# Reading a nanobody interface on an Rrf2 regulator

The target was an Rrf2-family transcriptional regulator from Bacillota.

Target sequence: MRLSTRGRYGLAAMIYLGKKYGDNPVSLNEISKATGLSNNYLEQLIRELKKQDLVISVRGVQGGYLLKKSPKEISVAEILECLEEFFGVTECSAVPGLCSREDTCPSRLIWTQMHDDMINSIKNVSLQDLISKEK

Starting nanobody sequence: EVQLVESGGGLVQPGGSLTLSCAASGSGLSIFIMAWYRQAPGKKRELVAGIDDDGWERYMDSVKGRFTISRDNAKNSVYLQMNSLRAEDTAVYYCAAYVYEGDDLIPYWGQGTLVTVSS

A model of the two together, with the target as the first chain:
Amino acid sequence: MRLSTRGRYGLAAMIYLGKKYGDNPVSLNEISKATGLSNNYLEQLIRELKKQDLVISVRGVQGGYLLKKSPKEISVAEILECLEEFFGVTECSAVPGLCSREDTCPSRLIWTQMHDDMINSIKNVSLQDLISKEK
Amino acid sequence: EVQLVESGGGLVQPGGSLTLSCAASGSGLSIFIMAWYRQAPGKKRELVAGIDDDGWERYMDSVKGRFTISRDNAKNSVYLQMNSLRAEDTAVYYCAAYVYEGDDLIPYWGQGTLVTVSS
């Protein structure tokens, strides 16, 4: 199982914002330079992060973005759920005609359990934990 | 309109202590972060310390262990206890508040208070 490009890039942006928490607001250009992401892609990413109350805008010429709460209060699971579907791990129930209509399909149960186990393992990992390890 | 008033600056000897205070005035304020910045002559303004509304604190490296930021949410006030002052701490200190306005934050700045560390 692997994260999508969107998930990896969203985590990178959030890690950078977390490193700057309590500092000056971070401009879009600064995030772009730190992450290597284009401004267009970052705008889309940040729009989603704002919808989920992970990021807030600061107005004015010295403006930019901040995390909406401290990095210790943001879980990695929150970020990944905001940015990608863990169910996009091929429940391949999306494979045409192969998915059983029954909720008791054994392979569907296994994939659902694997997804839940993954989420549970990362819901206790905070953004602050990631920032601390990157040192 | 939000106004920030700093106080507590002055002249102090090396090794001495000062406490800066800043109060934000305005009705119905919801303040996310309050912070202290400083600017020495010929240098860029830099963050000294910040504190969010849940008490999460941040310090620049050179002041860790010497400065302590604190906040009184009921009074919309922020304080900076400065101990073991050094000559390089000489600067104008500015209070800042990041105030919620709808879905955004608006920064407000004080006028600054001068701290001089000299024998």

The site spanned three stretches of the target: a helix end and loop at K19–P25, a strand and loop at I56–R59, and a run from strand to helix at L66–E73. Numbering is sequential along each chain and follows no antibody scheme.

All structures and binding outcomes here were computed, not measured. Each mutant carried one substitution in the nanobody and was compared with the current lead, the best design up to that point.

## 1. F32→Y

F32→Y in CDR1 gave a predicted loss. Phenylalanine had rested against target Y21 and K68. With a hydroxyl added, the complex could not be modelled reliably, leaving the cause unclear.

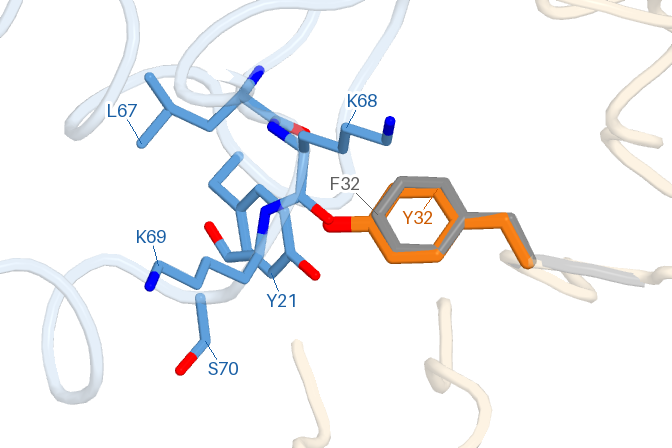
F32→Y overlaid on the earlier pose, with the old side chain gray, the new one orange, and target Y21 and L67–S70 blue. In every panel, a dashed line is a polar contact in that particular model; the text counts only contacts that most of the models share.

## 2. D104→I

Predicted affinity fell sharply with D104→I in CDR3. Aspartate had formed a salt bridge with target R59, and the mutant found no dependable placement. Isoleucine cannot pair with a positive charge, which probably explains the cost.

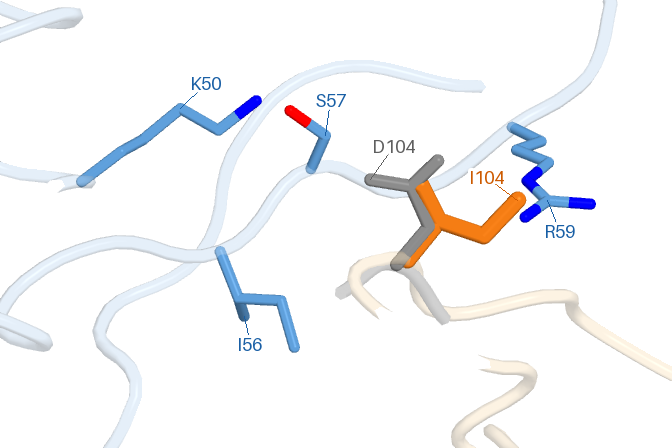
D104→I overlaid on the earlier pose, with target K50, I56, S57 and R59.

## 3. F32→Q

F32→Q underperformed by a wide margin in silico. No convincing complex emerged, suggesting that a flexible, polar amide could not replace the ring against target Y21 and K68.

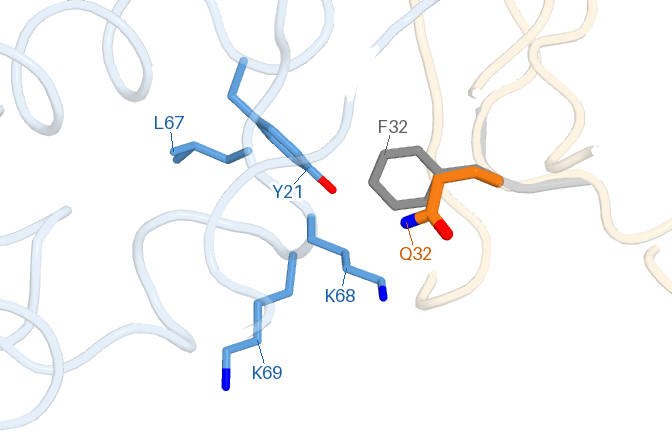
F32→Q overlaid on the earlier pose, with target Y21 and L67–K69.

## 4. D54→R

D54→R in CDR2 brought a predicted gain and became the current lead. Aspartate had sat near another negative charge, target E73, whereas arginine lay against E73 and formed a salt bridge. Turning repulsion into attraction was the likely benefit. Nanobody E101 also picked up contact with target R59.

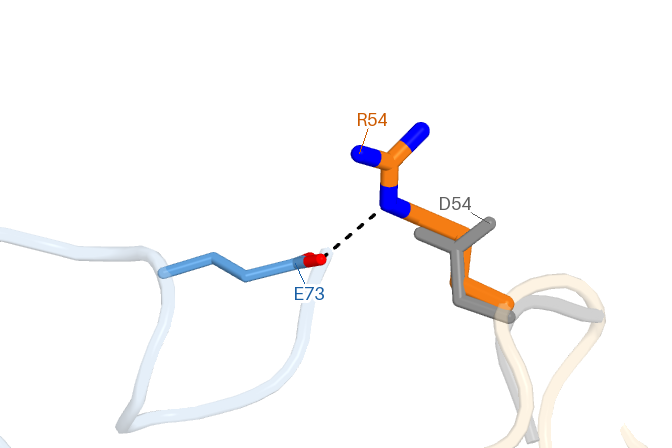
D54→R with target E73.

## 5. G50→E

The predicted effect of G50→E in CDR2 was strongly negative. Glycine had only grazed target G22, and the mutant's placement was uncertain. There may have been no room for a long, charged side chain so near the target loop.

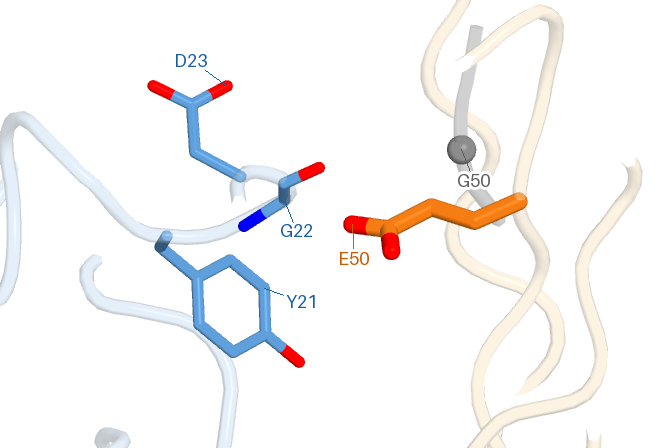
G50→E with target Y21, G22 and D23.

## 6. Y100→P

Y100→P in CDR3 caused a large predicted loss. Tyrosine had leaned on target I56, while proline made no lasting contact. Nanobody E101 also lost its packing and backbone hydrogen bond with target R59, and nanobody D104 drew away from target S57. Proline's constrained backbone may have reshaped the loop.

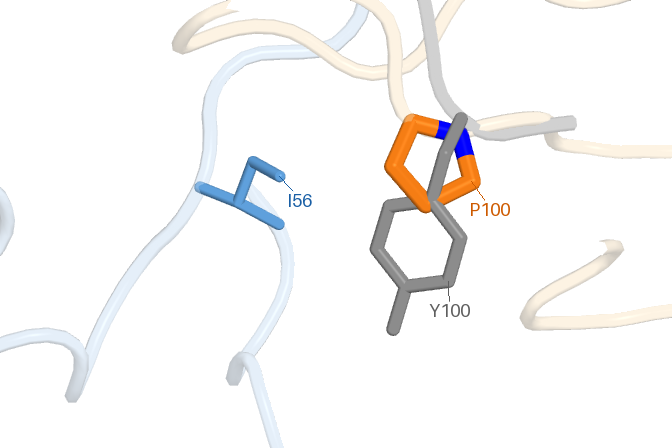
Y100→P with target I56.

## 7. D103→V

With D103→V in CDR3, predicted affinity was lower. Both residues merely brushed target I56, so the added hydrophobic surface apparently found little to cover. Nanobody R58 gained contact with target D23, but nanobody E101 stopped packing against target R59.

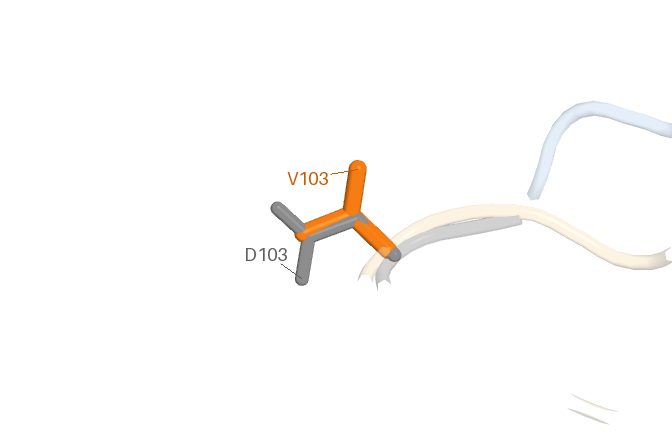
D103→V, with no target residue near enough to draw.

## 8. Y98→F

Y98→F in CDR3 sent predicted affinity far lower. Tyrosine had lain across target P25 and V58, and although phenylalanine kept the ring, it yielded no reliable complex. That points to a role for the hydroxyl, which packing alone did not explain.

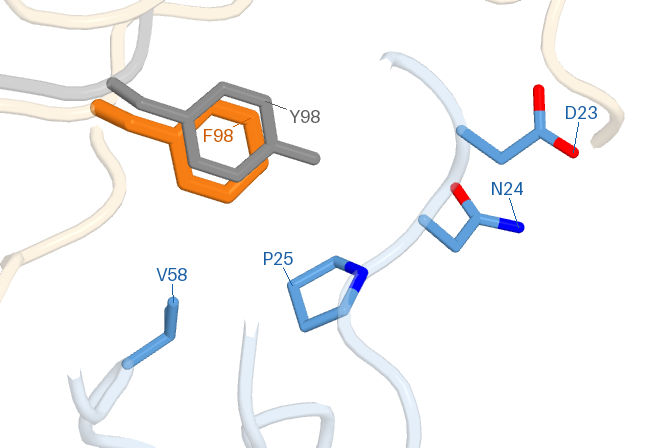
Y98→F with target D23, N24, P25 and V58.

## 9. F32→Y alongside R54

F32→Y, now in the nanobody carrying R54, underperformed in silico. Tyrosine kept the ring's contacts with target Y21 and K68 and added hydrogen bonds to Y21 and the target backbone at L67, K68 and K69. Nanobody E101, however, lost its packing against target R59. The new bonds may not have repaid the cost of stripping water from the hydroxyl.

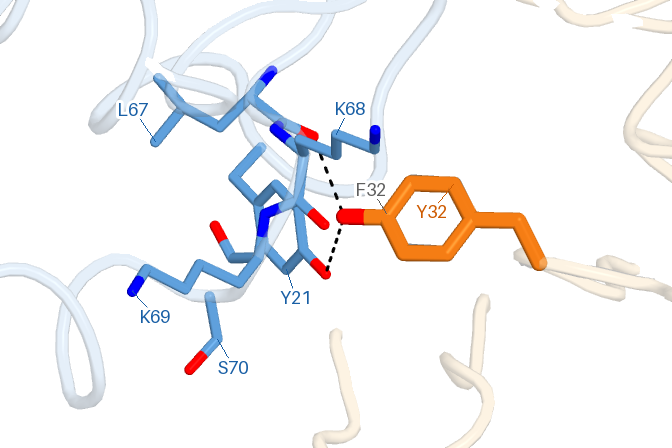
F32→Y with target Y21 and L67–S70.

## 10. F32→Q alongside R54

On the same lead, F32→Q produced a steep predicted loss. The ring that met target Y21 and K68 was gone, and the binding arrangement was unresolved. Glutamine fared worse than tyrosine on both backgrounds, consistent with a preference for an aromatic side chain.

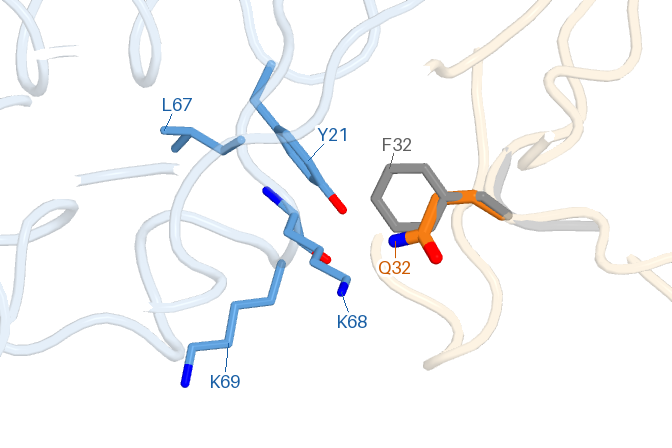
F32→Q overlaid on the earlier pose, with target Y21 and L67–K69.

## 11. D103→L

Predicted affinity fell with D103→L. Like aspartate, leucine hardly reached target I56. As with valine, nanobody R58 gained packing against target D23 while nanobody E101 lost it against target R59. Aspartate may have helped indirectly, by supporting the shape of CDR3.

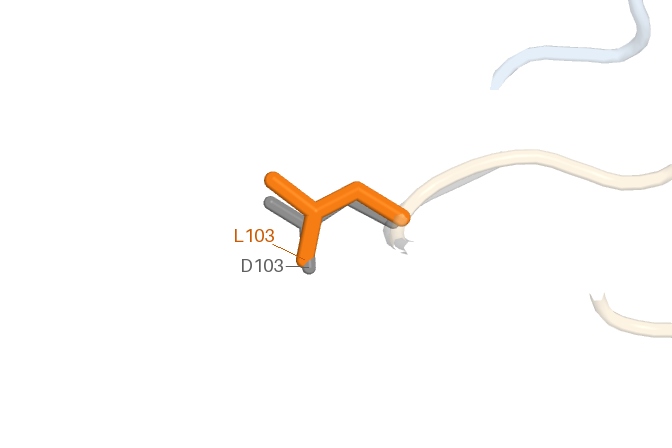
D103→L, with no target residue near enough to draw.

## 12. D52→I

D52→I in CDR2 had a strongly negative predicted effect. Aspartate had both touched and hydrogen-bonded to target Y21, and the mutant could not be placed with confidence. Removing that tyrosine's polar partner was a plausible cause.

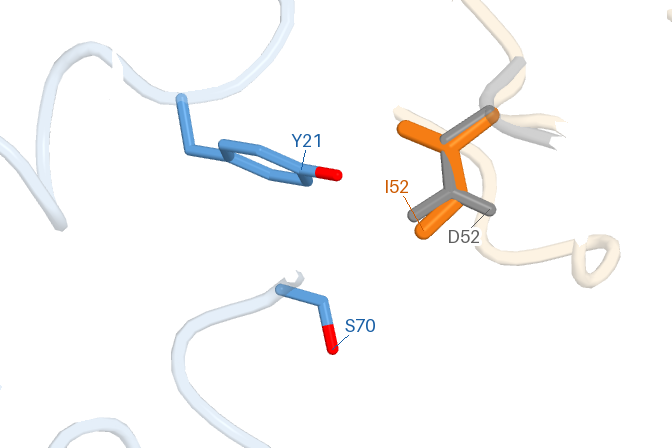
D52→I overlaid on the earlier pose, with target Y21 and S70.

## 13. R54→N

R54→N lowered predicted affinity. Asparagine hydrogen-bonded to target E73 but gave up arginine's salt bridge and packing, and nanobody E101 lost its hold on target R59. With arginine ahead of both aspartate and asparagine, positive charge and reach seemed to matter here.

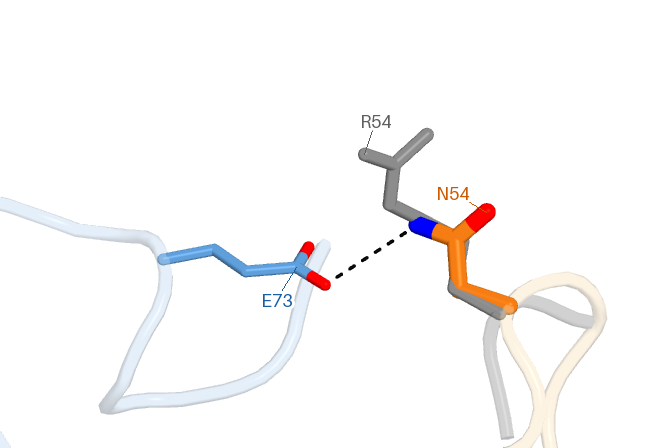
R54→N with target E73.

## 14. E57→T

Predicted affinity rose with E57→T in CDR2, which joined R54 in the current lead. Neither glutamate nor threonine held a stable contact with the target. Nanobody framework residue Y37 gained packing against target N24 and a hydrogen bond to its backbone, while nanobody I106 lost contact with target R59. The benefit looked indirect, and the contacts did not reveal its origin.

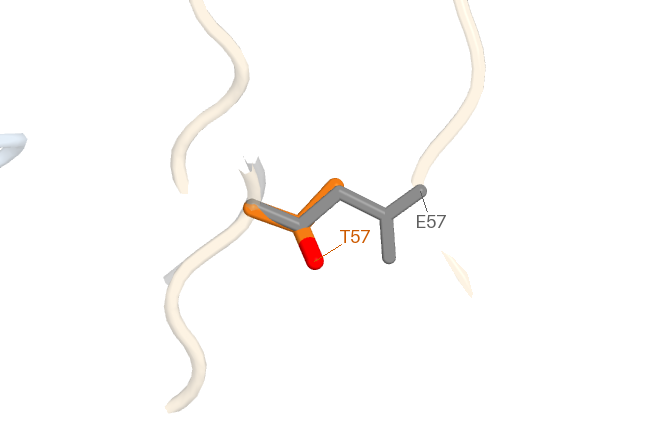
E57→T, with no target residue near enough to draw.

## 15. R58→M

For R58→M in CDR2, predicted affinity was much lower. Arginine had hydrogen-bonded to the target backbone at K19 and Y21 and rested on target G22. The mutant gave no trustworthy complex, probably because methionine, though long, cannot donate those bonds.

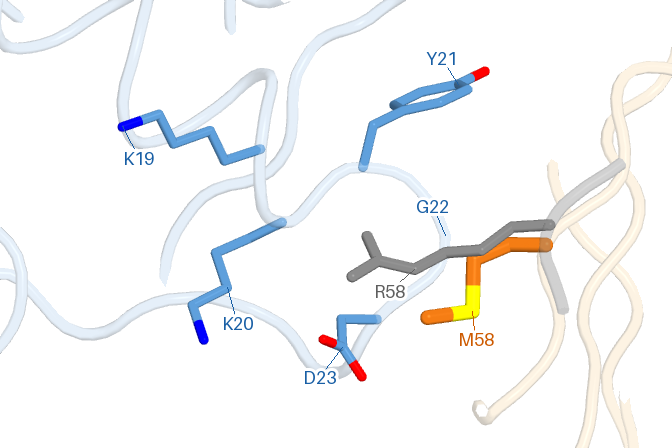
R58→M with target K19–D23.

## 16. P107→H

P107→H in CDR3 outperformed the current lead in silico and was carried forward. Proline had sat against target V58, whereas histidine only skimmed target N24, P25 and V58. Nanobody I33 gained contact with target G22, and nanobody Y98 formed a hydrogen bond to the backbone of target D23. In exchange, nanobody Y37 lost a hydrogen bond to target N24, and nanobody R58 lost contact with target G22. The advantage may have come from how these other residues settled.

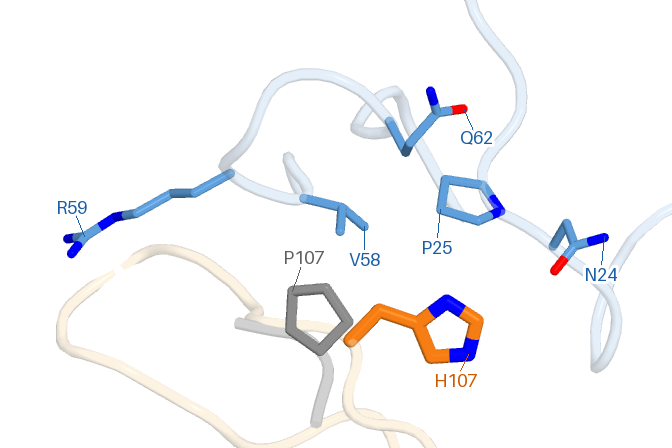
P107→H with target N24, P25, V58, R59 and Q62.

## 17. H107→I

H107→I resulted in a predicted loss. Isoleucine pressed on target P25 and V58 more closely than histidine had, and the Y37 and R58 contacts that the nanobody had just given up returned. But nanobody I33 parted from target Y21 and G22, and nanobody Y37 lost its hydrogen bond to target D23. Closer local packing apparently came at the expense of the wider fit.

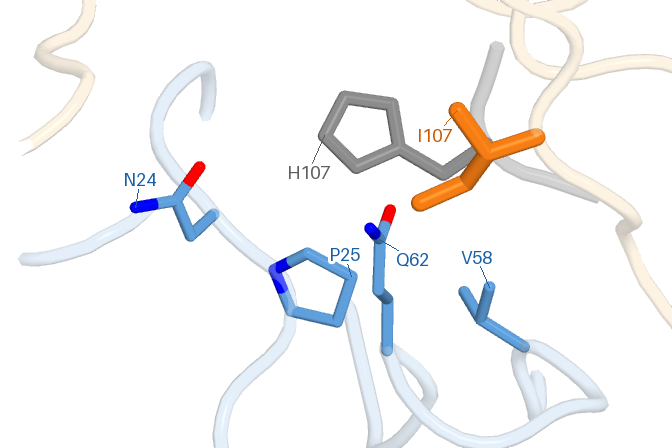
H107→I with target N24, P25, V58 and Q62.

## What this target wants from a binder

The best design combined D54→R, E57→T and P107→H. Its predicted affinity was far higher than the starting nanobody's, and its interface was modelled with confidence.

Final sequence: EVQLVESGGGLVQPGGSLTLSCAASGSGLSIFIMAWYRQAPGKKRELVAGIDDRGWTRYMDSVKGRFTISRDNAKNSVYLQMNSLRAEDTAVYYCAAYVYEGDDLIHYWGQGTLVTVSS

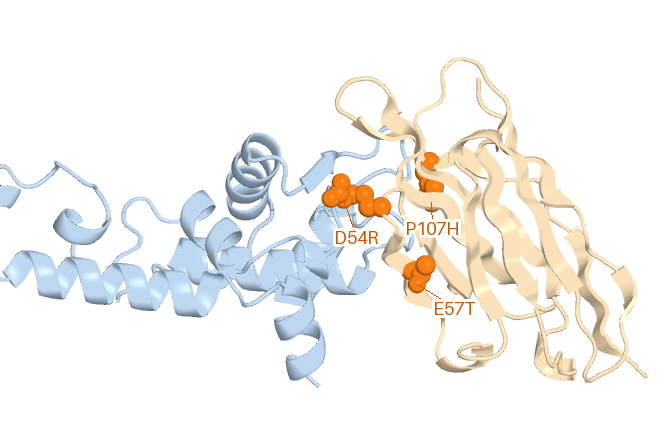
The final complex, with the target pale blue, the nanobody pale orange, and side chains that differ from the start as orange spheres.

Around target Y21, the predictions favored a plain aromatic ring at nanobody position 32, a hydrogen-bonding aspartate at 52, and an arginine at 58 to engage the target backbone. Target E73 was best met by a long, positive side chain at 54. Nanobody I33, Y37, L47 and W56 completed this face of the model, though none was varied.

CDR3 covered target P25 and I56–R59. Here the predictions favored tyrosines at nanobody positions 98 and 100, and a negative charge at 104 opposite target R59. Nanobody L105, also unvaried, paired its backbone with those of target S57 and R59. The preferred threonine at nanobody position 57 and histidine at 107 seemed to act indirectly.

On the nanobody, the predictions argued against an acid at 54, glutamate in place of G50, proline at 100, and hydrophobic replacements at 52, 58, 103 or 104. They also cautioned against adding contacts for their own sake: tyrosine at 32 and isoleucine at 107 each engaged the target more, yet lowered predicted affinity.